# Fitting a nanobody to the strands of a type 1 fimbrial protein

A tyrosine near the C terminus of this Morganellaceae type 1 fimbrial protein was the landmark of its binding site, met by three side chains of the starting nanobody. None of these binders was made or tested, so all structures and binding effects are predictions.

Target: MKDFTIKLIDCPVDTTVAVRFGGTRDASDRDILAIDQVSGGATNVGIALFEKDAVSQIKLYDDSQDVQITGTEINLDYVARYKATDAATPGPANGSAVYSIQYK

Starting nanobody: QVKLQESGGGLVQPGESLTLSCAVSVRIPINNDLGWYRQAPGKQREMVASINNLGITNYLDSVKGRFTVSRDNTKNTVKLQMNSLKPEDTAIYYCNAVRLREGSIRFYWGQGTQVTVSS

Numbering runs sequentially along each chain. The landmark, target Tyr103, touched binder Asp33, Met47 and Ser50. The binder's third loop, CDR3, paired its backbone with target Lys7 and Ile9, while its framework reached target Asp10, Pro12 and Asp14.

Each variant was built on the current lead, initially the starting nanobody, and its edits were kept only if predicted binding improved.

## 1. Glutamine in place of Asn58, glycine in place of Glu102

The binder with these edits was predicted to be a stronger hit than the starting design. In CDR2, Asn58 had only grazed target Tyr103; the longer glutamine rested against it and hydrogen-bonded to the target backbone at Ile101 and Tyr103. In CDR3, Glu102 had lacked a stable partner, whereas Gly102 made a backbone hydrogen bond to target Tyr99, replacing one from binder Arg101. Either edit could explain the gain, and both were kept.

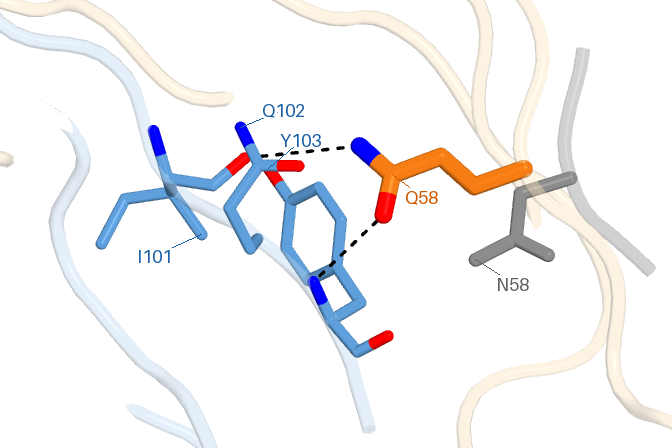
Binder Asn58 (gray, old) and glutamine (orange, new) are shown beside target Ile101, Gln102 and Tyr103 (blue). The close-ups each come from a single predicted structure, whose polar contacts are dashed; the text goes by what most predictions agree on, which may be fewer bonds.

## 2. Leucine in place of Gly103

The modeled interaction with the target benefited. This CDR3 position retained its backbone hydrogen bond with target Lys7 and now also packed against target Phe4 and Ile6. Leucine probably covered nonpolar surface that glycine, lacking a side chain, could not reach. This variant became the current lead.

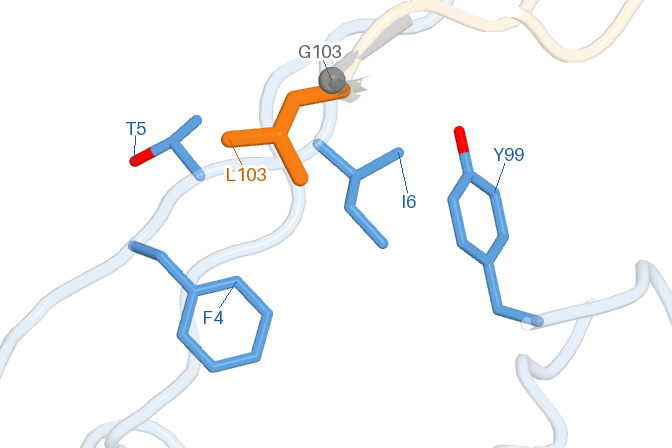
Leucine replaces binder Gly103 near target Phe4, Thr5 and Ile6.

## 3. Phenylalanine in place of Leu103

Predicted affinity stayed about level. The ring kept target Phe4 and exchanged Ile6 for Thr5, with the backbone bond intact. A larger hydrophobic group apparently offered nothing extra, and leucine stayed.

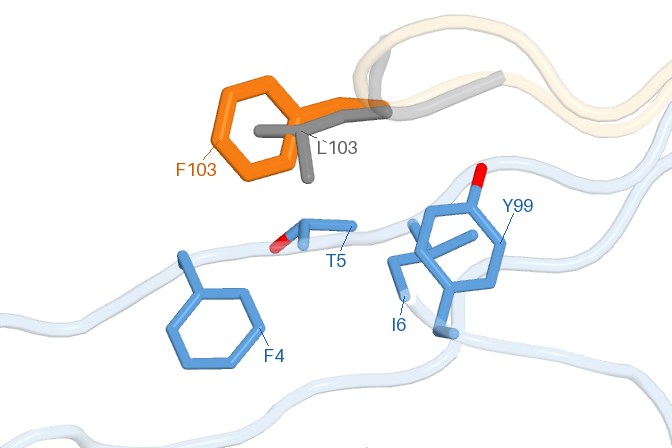
Phenylalanine replaces binder Leu103 near target Phe4, Thr5 and Ile6.

## 4. Leucine in place of Phe107

When modeled, this edit appeared to impair binding severely. In CDR3, Phe107 had lain against target Leu8, Asp10, Cys11 and Pro12, where a strand runs into a loop, and shared a backbone hydrogen bond with Ile9. The variant could not be placed reliably on the target. Since leucine is also hydrophobic, the ring's size and flat shape probably mattered.

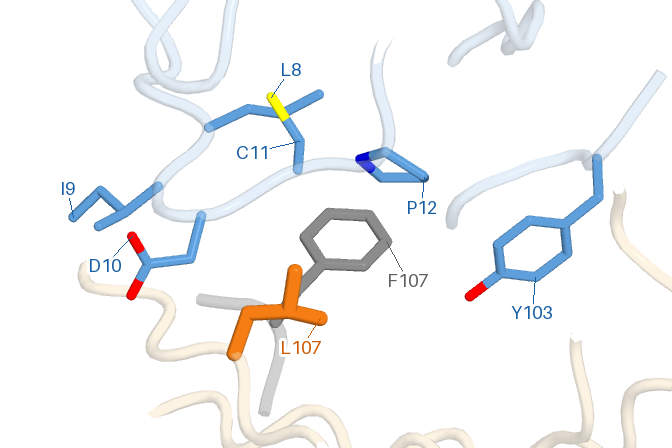
Leucine in place of binder Phe107 is overlaid on the earlier pose, near target Leu8 through Pro12.

## 5. Isoleucine in place of Leu103, leucine in place of Ser104

This binder was computed to be a hit comparable to the current lead. Ile103 held the backbone bond but lost target Phe4 and Ile6. Next door, Leu104 traded serine's backbone hydrogen bond to target Tyr99 for packing against target Lys7 and Ile9. Gains and losses may have canceled, and neither edit was kept.

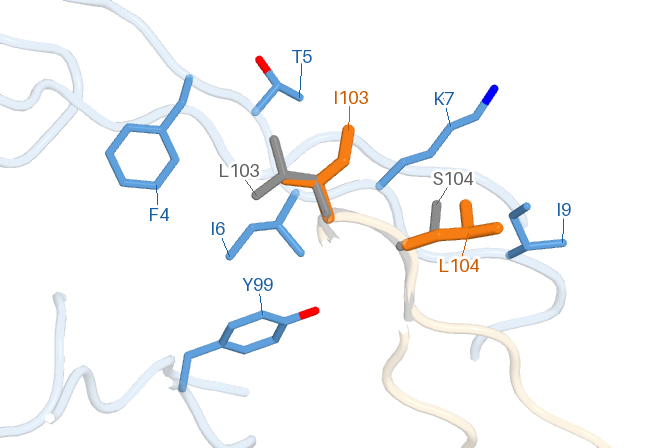
Isoleucine and leucine replace binder Leu103 and Ser104 near target Phe4, Ile6, Lys7 and Ile9.

## 6. Glycine in place of Ser50, glutamine in place of Leu103

The predicted interaction suffered. Glycine removed the contact between CDR2 position 50 and target Tyr103, although binder Phe107 now reached that tyrosine. Gln103 gained a hydrogen bond to the backbone of target Thr5 but gave up Phe4 and Ile6. Lost packing at either position may have outweighed the additions.

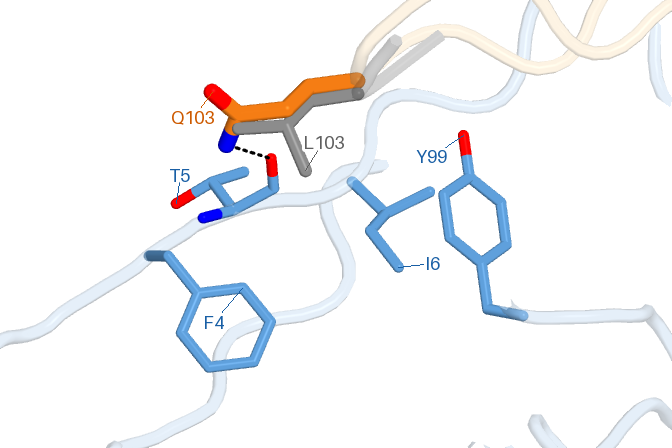
Glutamine replaces binder Leu103 near target Phe4, Thr5 and Ile6.

## 7. Valine in place of Leu100, serine in place of Ile105

Computed affinity went down. Ile105 in CDR3 had nestled among target Ile6, Leu8, Tyr99 and Ile101, bridging two strands. Serine preserved the backbone pairing and hydrogen-bonded to target Tyr99, but lost all that packing. Val100, also in CDR3, kept target Tyr99 and lost target Ser100. Uncovering the hydrophobic patch seemed the likelier cause, though the edits were not separated.

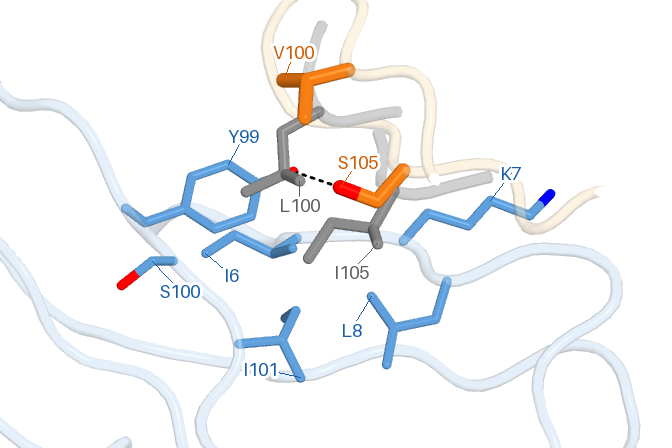
Valine and serine replace binder Leu100 and Ile105 near target Ile6, Leu8, Tyr99 and Ile101.

## 8. Leucine in place of both Asp33 and Phe107

In the model, this pair appeared to weaken binding greatly. Asp33 in CDR1 had touched and hydrogen-bonded to target Tyr103, but the variant gave no trustworthy pose for comparison. Leucine at 107 had already been very damaging alone, so the contribution of Leu33 could not be judged.

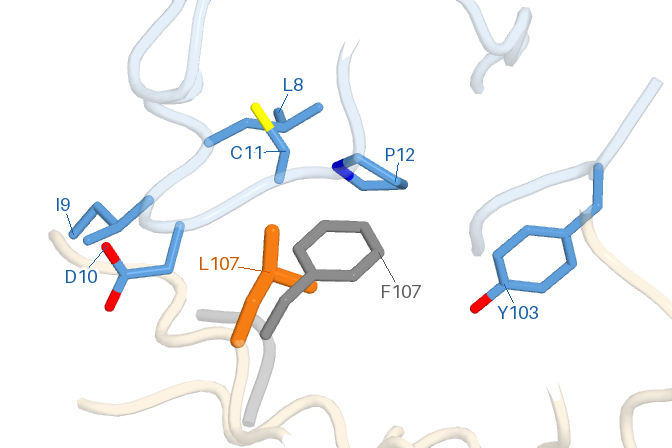
Leucine in place of binder Phe107 is superimposed on the earlier pose, beside target Leu8 through Pro12 and Tyr103.

## 9. Tryptophan in place of Ser104, tyrosine in place of Ile105

The prediction was for a far weaker hit than the current lead. Trp104 leaned on target Ile9 and lost the backbone bond to target Tyr99. Tyr105 kept most of isoleucine's partners but lost target Ile6. Farther away, binder Asp33 and Ser50 both let go of target Tyr103, suggesting that the added bulk shifted how the nanobody sat.

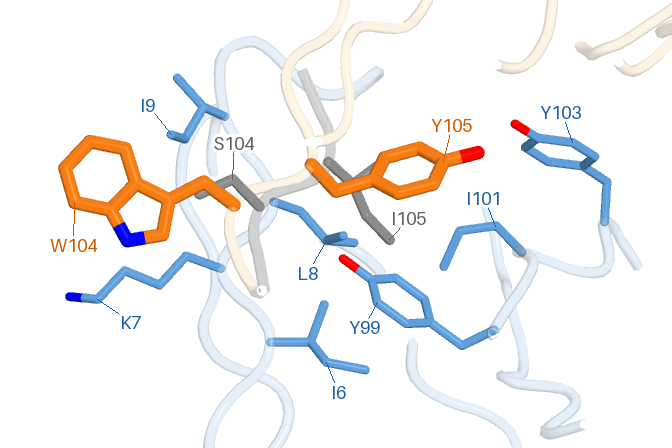
Tryptophan and tyrosine replace binder Ser104 and Ile105 near target Ile6, Leu8, Ile9 and Tyr99.

## 10. Tyrosine in place of Leu100, leucine in place of Arg106

The computed interaction was essentially unaffected. Tyr100 kept leucine's contacts and added a hydrogen bond to the backbone of target Ile101. In CDR3, Arg106 had packed against target Ile9 and formed a salt bridge with Asp10; leucine lost the bridge and merely brushed Ile9. The edits may have offset each other, or each mattered little. Neither was carried forward.

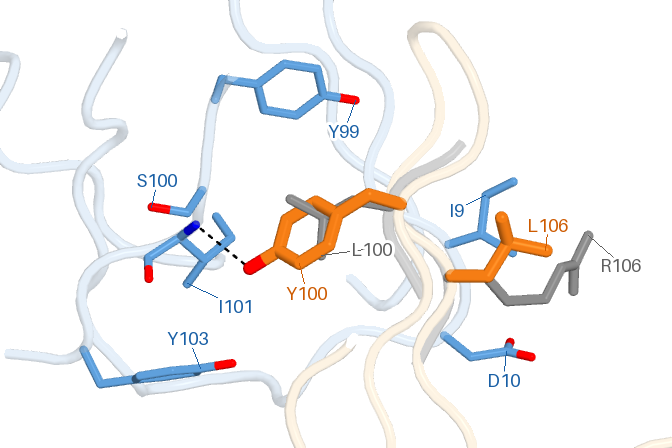
Tyrosine and leucine replace binder Leu100 and Arg106 near target Ile9, Asp10, Tyr99 and Ile101.

## 11. Proline in place of Leu100, isoleucine in place of Leu103

Expected affinity fell sharply. Leu100 had rested on target Tyr99 and Ser100, whereas proline scarcely reached Tyr99. Ile103 again lost target Phe4 and Ile6. Because that isoleucine had been tolerated in variant 5, albeit with another partner edit, suspicion fell on proline, whose ring restricts the backbone and could have distorted CDR3.

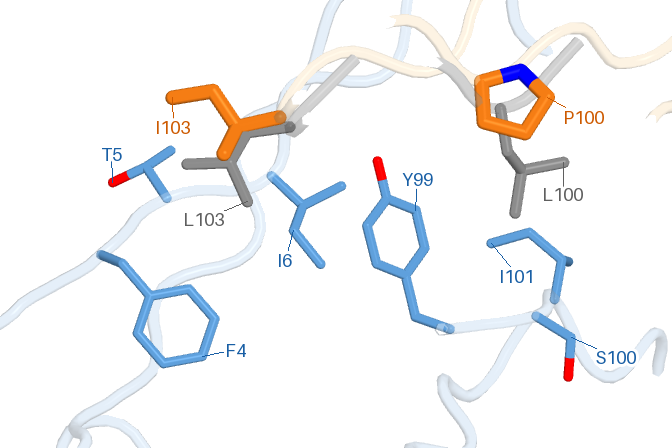
Proline and isoleucine replace binder Leu100 and Leu103 near target Phe4, Ile6, Tyr99 and Ser100.

## 12. Tyrosine in place of Gln58, isoleucine in place of Leu100

Modeling suggested that these edits impaired binding. Gln58 had packed against target Tyr103 and bonded to its backbone; tyrosine only skimmed target Tyr103 and Lys104. Ile100 kept target Tyr99 but lost Ser100. A flexible amide may suit that exposed backbone better than a rigid ring, though either edit could have been responsible.

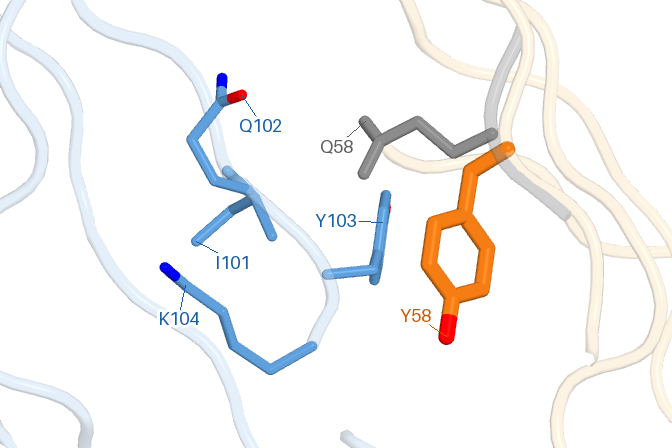
Tyrosine replaces binder Gln58 near target Ile101 through Lys104.

## 13. Isoleucine in place of Asn31, arginine in place of Ser104

This binder emerged as a stronger predicted hit than the current lead. In CDR1, position 31 went from a faint touch on target Tyr99 to no lasting contact. Arg104 lost serine's backbone bond to that tyrosine and only grazed target Lys7, Ile9 and Tyr99. Binder Asp33 also stopped packing against target Tyr103, while keeping its hydrogen bond. These contacts did not explain the improvement. Both edits passed into the current lead.

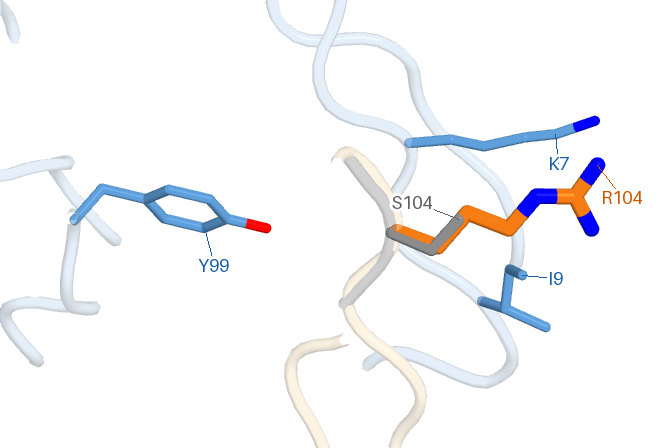
Arginine replaces binder Ser104 near target Lys7, Ile9 and Tyr99.

## 14. Methionine in place of Arg106, tryptophan in place of Phe107

The interaction was predicted to suffer. Met106 still lay on target Ile9, and Trp107 retained every partner of phenylalanine. The losses were at target Tyr103, where the hydrogen bond from binder Asp33 and the packing from Gln58 disappeared. Accommodating the larger ring may have nudged the other loops, although methionine's share was unknown.

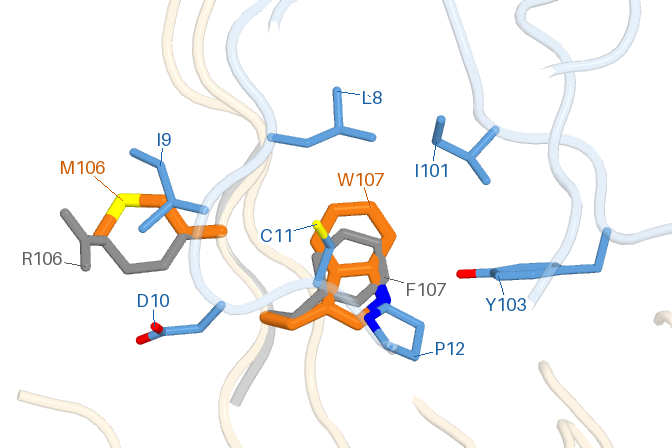
Methionine and tryptophan replace binder Arg106 and Phe107 near target Leu8 through Pro12, Ile101 and Tyr103.

## 15. Proline in place of Ser50, methionine in place of Ile105

Modeled affinity dropped. Pro50 still touched target Tyr103, and Met105 kept target Leu8, Tyr99 and Ile101 but missed Ile6. Binder Gln58 and Phe107 lost their contacts with target Ile101, while binder Gln44 gained a hydrogen bond to target Asp14. Unbranched methionine may have fitted less snugly, or proline may have strained CDR2.

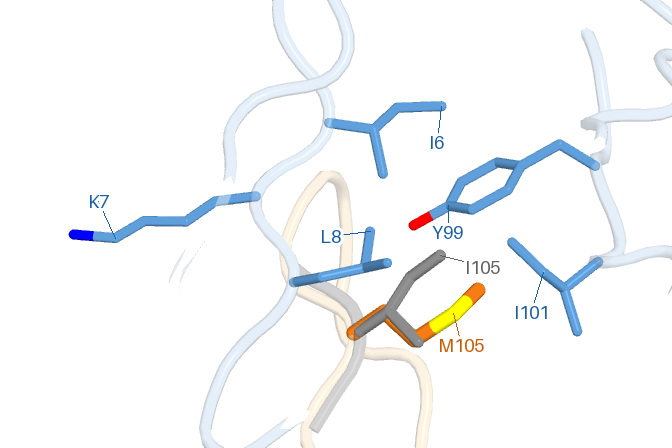
Methionine replaces binder Ile105 near target Ile6, Leu8, Tyr99 and Ile101.

## 16. Serine in place of Asp33

As modeled, this single edit appeared to weaken binding. Aspartate's hydrogen bond to target Tyr103 gave way to a glancing contact, and binder Gln58 and Phe107 lost contacts nearby. A carboxylate is a good acceptor for a tyrosine hydroxyl, and the shorter, neutral serine probably could not anchor this region as well.

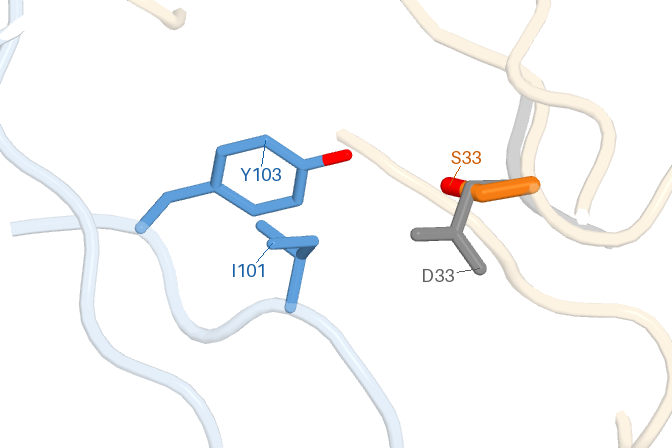
Serine replaces binder Asp33 near target Ile101 and Tyr103.

## 17. Arginine in place of both Ile105 and Phe107

The resulting binder was expected to be a far weaker hit than the current lead. The two original side chains had covered a largely nonpolar surface including target Ile6, Leu8, Pro12 and Ile101. No dependable pose emerged with arginines, plausibly because burying charged groups there would be costly.

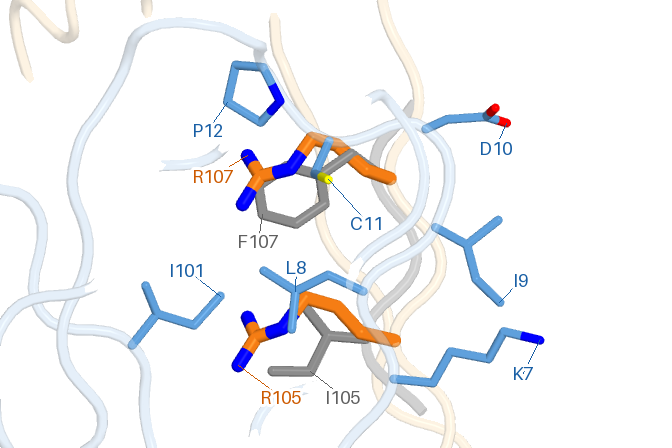
Arginines in place of binder Ile105 and Phe107 are overlaid on the earlier pose, near target Lys7 through Pro12 and Ile101.

## 18. Tyrosine in place of Gly102, asparagine in place of Arg106

The computed interaction weakened. Tyr102 lost glycine's backbone bond to target Tyr99 and hardly touched it, although binder Arg101 and Arg104 gained such bonds. Asn106 still met target Ile9, while binder Leu103 came away from target Phe4 and Ile6. Glycine may have permitted a loop shape that seated Leu103, but its effect was not isolated.

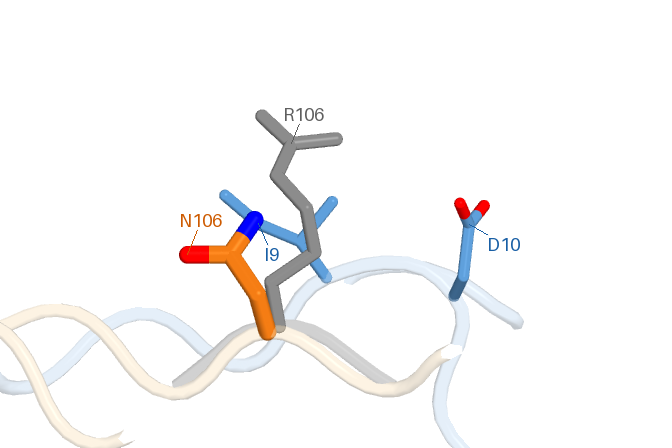
Asparagine replaces binder Arg106 near target Ile9 and Asp10.

## The final design and the target's preferences

Variant 13 was the best overall and was predicted to bind far better than the start. It carried Ile31, Gln58, Gly102, Leu103 and Arg104, and its interface was modeled with confidence.

Final nanobody: QVKLQESGGGLVQPGESLTLSCAVSVRIPIINDLGWYRQAPGKQREMVASINNLGITQYLDSVKGRFTVSRDNTKNTVKLQMNSLKPEDTAIYYCNAVRLRGLRIRFYWGQGTQVTVSS

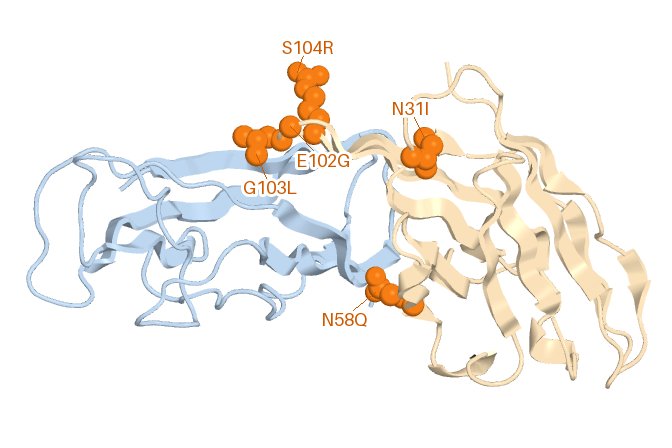
The final complex shows the target in pale blue and the binder in pale orange, with side chains that differ from the start as orange spheres.

The predictions favored a CDR3 that paired its backbone with target Lys7 and Ile9 and laid well-fitted hydrophobic side chains alongside. Isoleucine at binder position 105 and phenylalanine at 107 formed the core, and leucine or phenylalanine at 103 extended it to target Phe4. Near target Tyr99, the better designs had leucine or tyrosine at binder position 100 and glycine at 102. At target Tyr103, the predictions favored hydrogen-bonding partners, binder Asp33 and Gln58, with Ser50 close by. Binder Ile31 and Arg104 helped as a pair, for reasons that remained unclear.

The predictions argued against shrinking binder Phe107 or Asp33. Less directly, through paired edits, they also disfavored polar, charged or larger residues at 105, tryptophan or arginine at 107, and proline at 50 or 100. Variants that gained a hydrogen bond while giving up hydrophobic packing never improved predicted binding.